# Nanobody mutations against a Faecalibacterium IS30-like HTH protein

The target was a transposase IS30-like HTH domain-containing protein from Faecalibacterium.

Target sequence: MGGRHLTIEDRRELEKYYLDRISVESIAETLRVHRSTIYNELRRGDTGRVDKNGNCEYSAELAQKRICDARRSIHHKKQEDTANADV

Starting nanobody (numbered sequentially): QVQLQESGGGLVQAGGSLRLSCAASAASISDYNMGWYRQAPGKERAAAAAAILEFGPRAADSVKGRFTISRDNAKNTVYLQMNSLKPEDTAVYYCAAARPDDIYFSYWGQGTQVTVSS

In silico complex, binder last:
Amino acid sequence: MGGRHLTIEDRRELEKYYLDRISVESIAETLRVHRSTIYNELRRGDTGRVDKNGNCEYSAELAQKRICDARRSIHHKKQEDTANADV
Amino acid sequence: QVQLQESGGGLVQAGGSLRLSCAASAASISDYNMGWYRQAPGKERAAAAAAILEFGPRAADSVKGRFTISRDNAKNTVYLQMNSLKPEDTAVYYCAAARPDDIYFSYWGQGTQVTVSS
């Protein structure tokens, strides 16, 4: 069974909670994902700026764009590489 | 325990530039995330820029393209270069430090006043 996928609404909630200094552990519980999913998501939406709290700024819109772009790239590469399995 | 002292604040005309310095002692800044915060009258203190060890220098959206944080580890000093200053940049500016595993900036200077007149 694959894990839960974050929706754009989930990403907007992450953005709000993270800016409100809600812990990653609590955000993960609320969104029903593993803590590592939140850390990966924070990197995906990393804007390169700092937020008001002095943390790396997260953007839900940027994260959503990057995941959509990555899905297109994966489908393209999968089509090109379907002859052989990867480890 | 790292100790921080800001300098370089003052009165400057809108459109001008100013460089703040933060001299550190009792520990090396190379071990810390370093930040510049500001607090304008009637507002909460907020980060303007940070030099985050793993990710390097960053600035807040409100000052993007105008403020640049930098480190000089040899002088144990952090700088904030402020360009194209606006009256809304008027604030007390604080240098702050955090250990990389801390969620809060725990070490603070006393602050230096920057006043931008129109």

All structures and binding changes here are computational predictions, not experimental observations.

## 1. Phe55Leu/Tyr104Leu

This mutant was predicted to weaken binding greatly. In the starting nanobody, Phe55 of CDR2 packed against target Cys56, and Tyr104 of CDR3 against target Arg21. With both rings replaced by leucine, no reliable binding pose emerged. Lost packing surface may explain this, though either site could have been responsible. The starting design remained the incumbent.

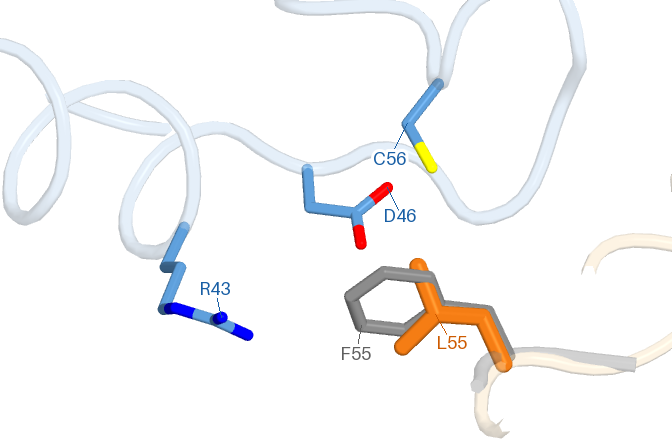
Phe55Leu overlaid on the earlier pose near target Arg43, Asp46 and Cys56, with the old side chain gray, the new one orange and target residues blue. Throughout, dashed lines are the polar contacts of just the one model drawn; only those that persist from model to model count as bonds in the text.

## 2. Ala50Ser/Glu54Tyr/Tyr104Glu

Together, these mutations were predicted to strengthen binding greatly. In CDR2, Ala50 had only grazed target Val50 and Gly54, whereas serine's hydroxyl let it hydrogen-bond to the Gly54 backbone. Binder Glu54 had made no steady contact, and tyrosine just brushed target Arg43. Glu104 packed on target Arg21 as Tyr104 had.

Elsewhere, binder Phe55 gained packing on target Leu42, Arg43 and Asp46, while binder Ala47 lost its hold on target Lys52, and binder Arg58 stopped packing on target Arg49. The new hydrogen bond and better-seated ring plausibly helped, but no single mutation could be credited. This mutant became the incumbent.

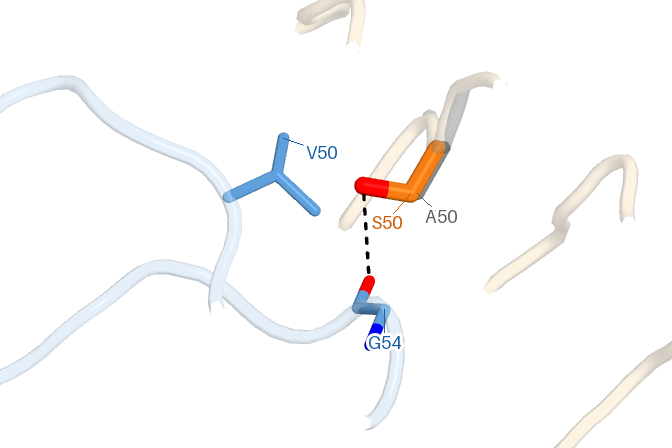
Ala50Ser beside target Val50 and Gly54, with the old binder overlaid on the new pose.

## 3. Asp101Phe/Ile103Tyr/Glu104Asp

These CDR3 mutations were predicted to weaken binding sharply, leaving no dependable pose. Asp101 had formed a salt bridge with target Arg35, a hydrogen bond to Tyr39, and packing and a backbone hydrogen bond with Val24. Ile103 had packed on target Tyr18, Arg21, Ser23 and Val24, its backbone bonding to Asn55. Phenylalanine could not supply the salt bridge, tyrosine may have crowded its site, and Asp104 had less reach toward target Arg21. The incumbent stayed.

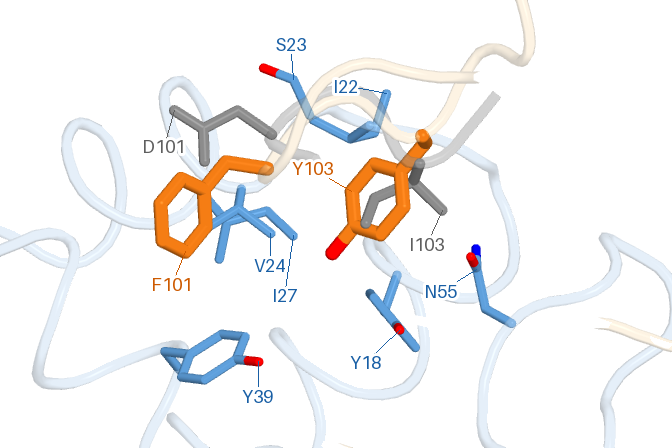
Ile103Tyr and Asp101Phe among target Tyr18, Ser23, Val24, Tyr39 and Asn55.

## 4. Glu104Lys/Phe105Tyr

This pair was predicted to weaken binding and was dropped. Lys104 still packed on target Arg21, and Tyr105, like Phe105, only skimmed target Asn53, Gly54 and Asn55. Binder Ile103 lost its packing on target Ser23. Placing a positive charge beside arginine may have hurt, although the contacts changed too little to establish a cause.

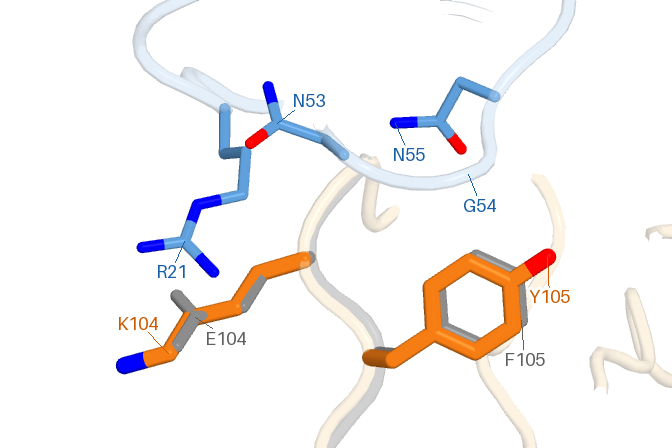
Phe105Tyr and Glu104Lys near target Arg21, Asn53, Gly54 and Asn55.

## 5. Phe55Leu/Ile103Val/Phe105Tyr

Binding was predicted to weaken considerably, so the incumbent stood. Phe55 had lain against target Leu42, Arg43, Asp46 and Cys56, and Ile103 against the patch around target Tyr18. Both replacements were smaller and may have underfilled their sites, while Tyr105 added a hydroxyl at the interface's edge. No credible pose remained to test that explanation.

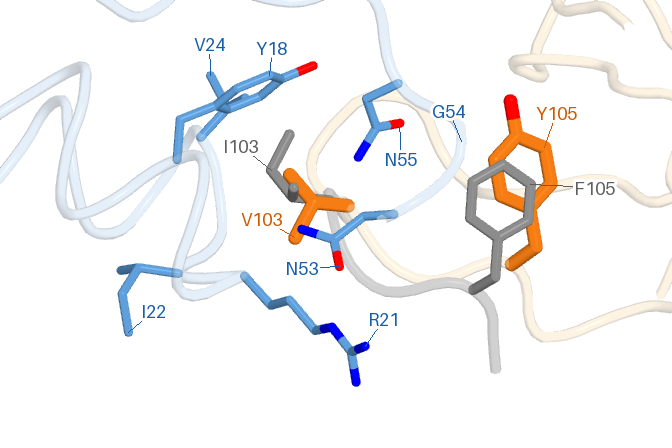
Ile103Val and Phe105Tyr with target Tyr18, Arg21, Val24 and Asn53 to Asn55.

## 6. Ser50Ala/Ile52Arg/Phe105Asp

This combination was predicted to weaken binding severely and was discarded. Alanine removed the hydroxyl that had bonded to the target Gly54 backbone. Arginine put a long, charged chain where CDR2's Ile52 had packed on target Cys56, and aspartate replaced the lightly touching Phe105 ring. The complex could not be modelled reliably, leaving the individual costs unknown.

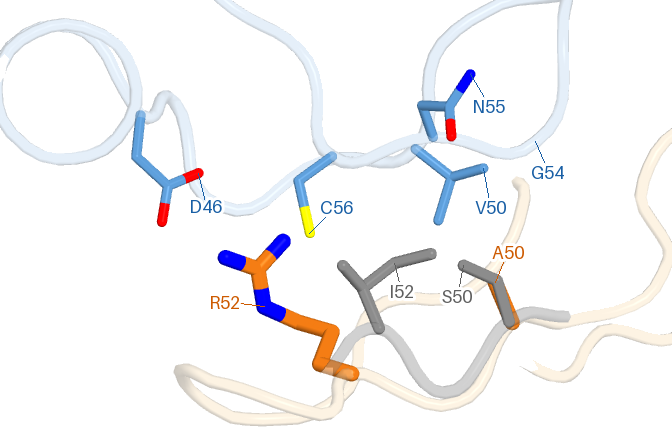
Ile52Arg and Ser50Ala overlaid on the earlier pose near target Val50, Gly54, Asn55 and Cys56.

## 7. Arg58Asn/Phe105His

The mutant was predicted to weaken binding substantially. Arg58 in CDR2 had formed a salt bridge with target Asp46, bonded to the Arg49 backbone, and packed on Gly48, Val50 and Cys56. Shorter, neutral asparagine managed only a hydrogen bond to Asp46 and packing on Gly48 and Cys56. His105 made no steady contact.

Binder Phe55 traded target Arg43 for Tyr18, and binder Ile103 lost target Ser23 and Val24. A new bond from the binder's Gly56 backbone to target Asp46 evidently did not compensate. Arginine's charge and reach probably mattered, and the incumbent was kept.

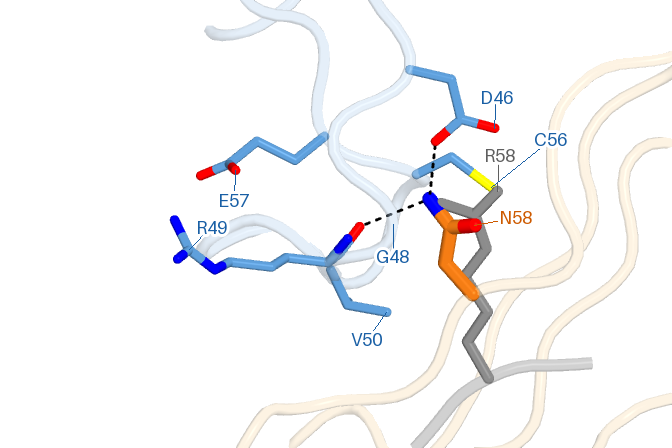
Arg58Asn beside target Asp46, Gly48, Arg49, Val50 and Cys56.

## 8. Asp101Ile/Ile103Leu

These mutations were predicted to weaken binding by a wide margin and were not kept. Ile101 merely grazed target Tyr39, giving up aspartate's bonds to Arg35, Tyr39 and Val24. Leu103 retained target Tyr18, Arg21 and Asn55 but lost Ser23 and Val24. Binder framework Tyr37 also stopped packing on target Asn53. Losing the polar network at 101 was a likely cause, though leucine's different branching may have contributed.

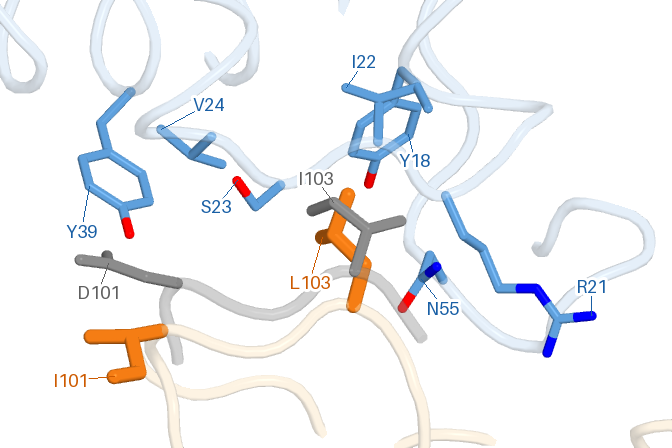
Ile103Leu and Asp101Ile near target Tyr18, Arg21, Ser23, Val24 and Tyr39.

## 9. Tyr54Lys/Ile103Pro

This mutant was predicted to weaken binding drastically, and no trustworthy pose was found. Lysine introduced a positive charge where Tyr54 had brushed target Arg43, possibly causing repulsion. Proline changed both the shape and the backbone freedom of the residue facing target Tyr18 and Arg21. This mutant alone could not separate those effects. The incumbent stayed.

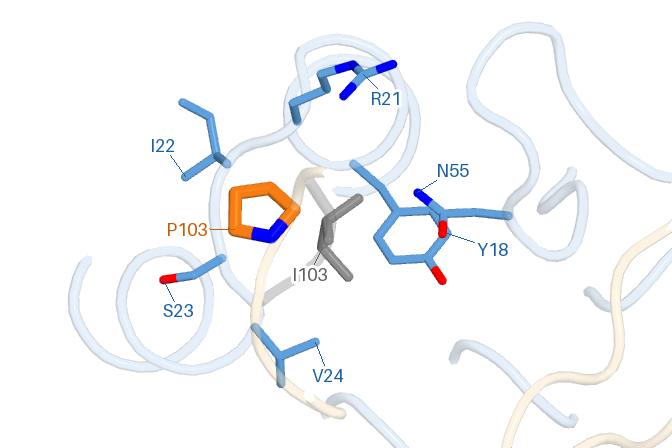
Ile103Pro beside target Tyr18, Arg21, Ile22, Ser23, Val24 and Asn55.

## 10. Tyr54Ala/Asp101Tyr

Here binding was predicted to weaken greatly, leaving the incumbent in place. Tyr54 had offered only a glancing contact with target Arg43, whereas Asp101 had linked target Val24, Arg35 and Tyr39. A bulky, neutral ring at 101 therefore seemed the likelier problem, though there was no convincing pose to inspect.

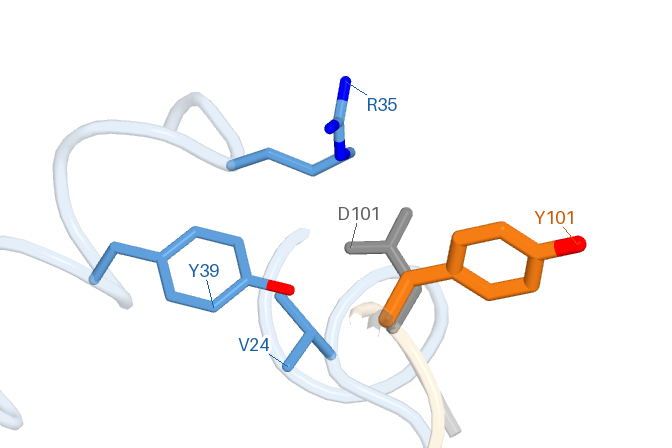
Asp101Tyr overlaid on the earlier pose near target Val24, Arg35 and Tyr39.

## 11. Phe55Arg/Asp101Ser/Ile103Leu

The three mutations were predicted to weaken binding severely and were set aside, with no reliable pose. Arginine put a positive charge where Phe55 had packed against target Leu42 and Arg43. Ser101 was small and polar but lacked the charge to pair with target Arg35, and Leu103 reshaped the surface facing target Tyr18. Any of these could have contributed.

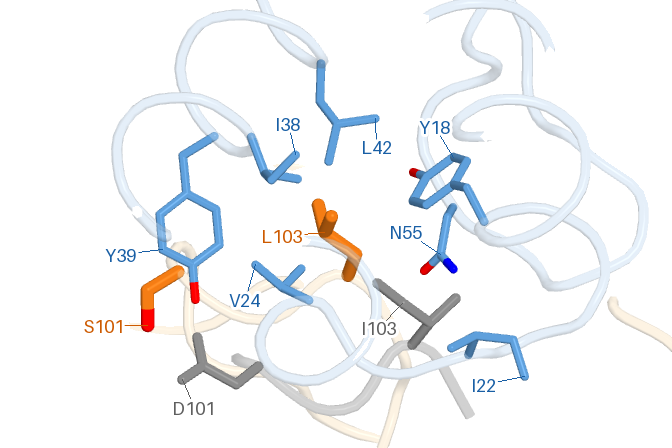
Ile103Leu and Asp101Ser near target Tyr18, Ile22, Val24, Tyr39 and Asn55.

## 12. Ile52Glu/Glu104Phe/Phe105Arg

This set was predicted to weaken binding markedly, and the incumbent held. Glutamate replaced Ile52's nonpolar contact with target Cys56, Phe104 removed the acid beside target Arg21, and Arg105 brought charge near target Asn53 to Asn55. Burying an unpaired charge at 52 might have been costly, but without a dependable pose that remained conjecture.

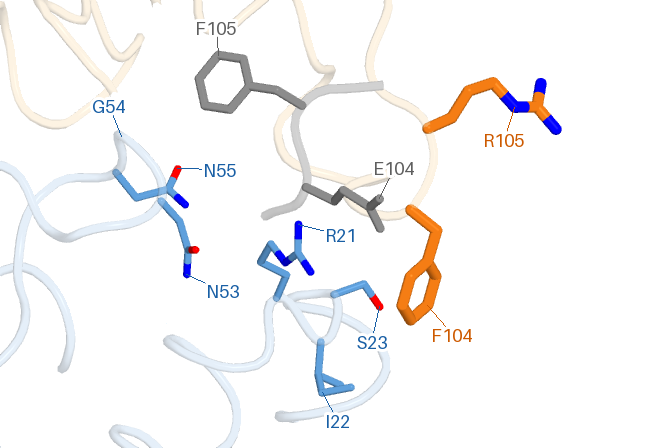
Glu104Phe and Phe105Arg overlaid on the earlier pose near target Arg21 and Asn53 to Asn55.

## 13. Phe55Trp/Glu104Ile

Binding was predicted to weaken steeply with this pair, which gave no credible pose and was dropped. Tryptophan kept position 55 aromatic but may have been too large for the site formed by target Leu42, Arg43, Asp46 and Cys56. Isoleucine also removed the negative charge next to target Arg21, so ring size could not take sole blame.

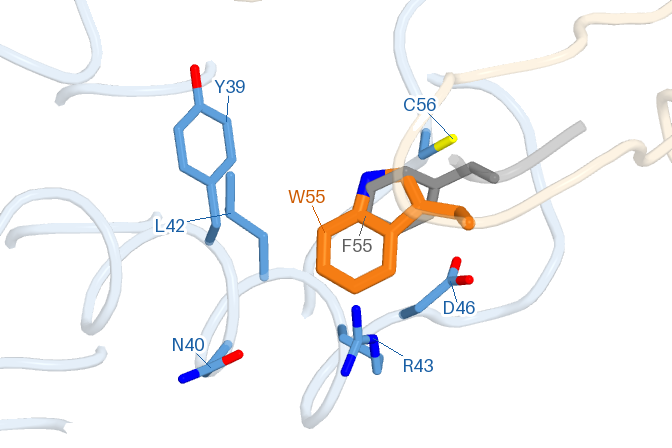
Phe55Trp among target Tyr39, Leu42, Arg43, Asp46 and Cys56.

## 14. Tyr54Gly/Ile103Pro

This mutant was predicted to strengthen binding and became the incumbent. Binder Gly54 barely reached target Arg43, much like tyrosine before it. Pro103 kept the packing on target Tyr18, Arg21 and Ser23 and the backbone bond to Asn55, while exchanging Val24 for Ile22. Binder Ile52 gained packing on target Asn55.

Proline may have stiffened CDR3 in a useful shape, and glycine may have let CDR2 settle. Mutant 9 differed from this one only in having lysine at 54, so with Pro103 present, the predictions strongly preferred glycine to lysine.

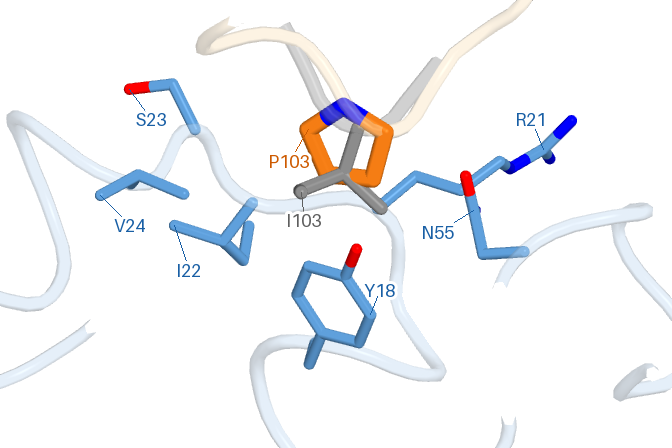
Ile103Pro with target Tyr18, Arg21, Ile22, Ser23, Val24 and Asn55.

## 15. Arg58Gly/Asp101Gln/Pro103Gly

These mutations were predicted to weaken binding heavily against the new incumbent and were discarded. They removed Arg58's salt bridge to target Asp46, Asp101's to target Arg35, and the proline ring that had packed around target Tyr18. Glutamine could offer hydrogen bonds but no charge, and the glycines probably loosened both loops. No reliable pose survived.

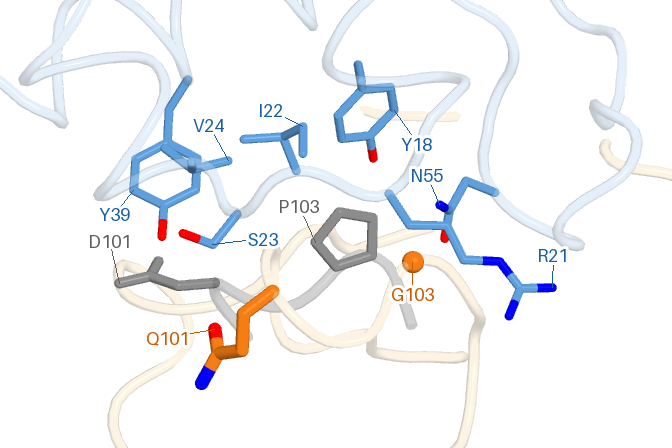
Pro103Gly and Asp101Gln near target Tyr18, Arg21, Val24, Tyr39 and Asn55.

## 16. Ser50Thr/Ala59His

This CDR2 pair was predicted to weaken binding greatly and was not kept. Thr50 preserved the hydrogen bond to the target Gly54 backbone and added packing there, while His59, like alanine, only brushed target Val50. However, binder Tyr37 lost its packing on target Gly54, and the binder's Pro100 backbone lost its bond to target Tyr39. Extra bulk may have nudged the interface, though these contacts hardly explained so large a change.

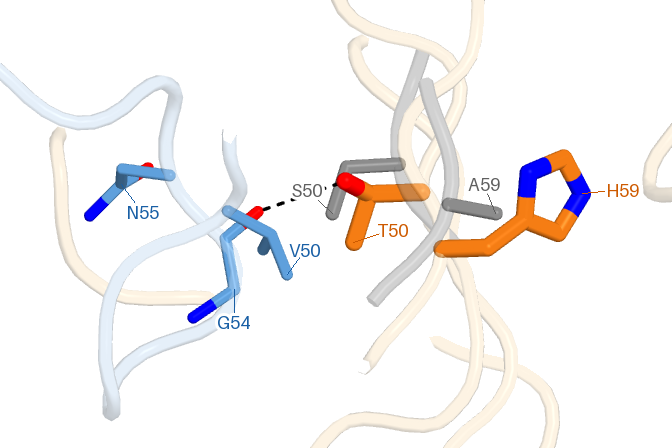
Ser50Thr and Ala59His near target Val50, Gly54 and Asn55.

## What this target wants from a binder

Mutant 14 was the best overall. It carried Ala50Ser/Glu54Gly/Ile103Pro/Tyr104Glu relative to the start and was predicted to bind far more strongly, with a confidently modelled interface.

Final sequence: QVQLQESGGGLVQAGGSLRLSCAASAASISDYNMGWYRQAPGKERAAAASAILGFGPRAADSVKGRFTISRDNAKNTVYLQMNSLKPEDTAVYYCAAARPDDPEFSYWGQGTQVTVSS

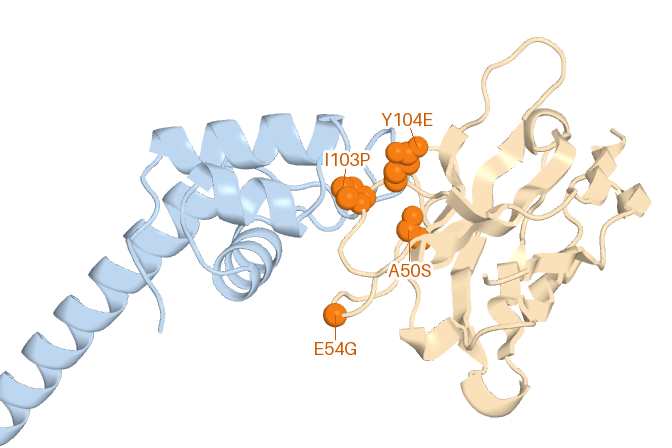
The final complex, with the target pale blue, the binder pale orange and side chains differing from the start as orange spheres.

In CDR3, the predictions favored a short acid, Asp101, bonding to target Arg35, Tyr39 and Val24, supported by Pro100's backbone bond to Tyr39. They also favored compact, nonpolar Pro103 against target Tyr18 and Arg21 to Ser23, and Glu104 beside Arg21.

In CDR2, they favored Ser50's small hydroxyl side chain at the target Gly54 backbone, nonpolar Ile52 on target Asn55 and Cys56, and glycine at binder position 54. Phe55's ring suited the patch around target Leu42, and long, positive Arg58 paired with target Asp46. From the framework, Tyr37 held target Asn53 and Gly54, and Asp61 paired with target Arg49.

The predictions argued against neutralizing binder positions 58 or 101, resizing Phe55, charging position 52, or placing lysine at 54. Replacing Phe105 never accompanied a gain either, despite its light contact. Because every mutant combined several mutations, most of these preferences remained inferences about individual sites.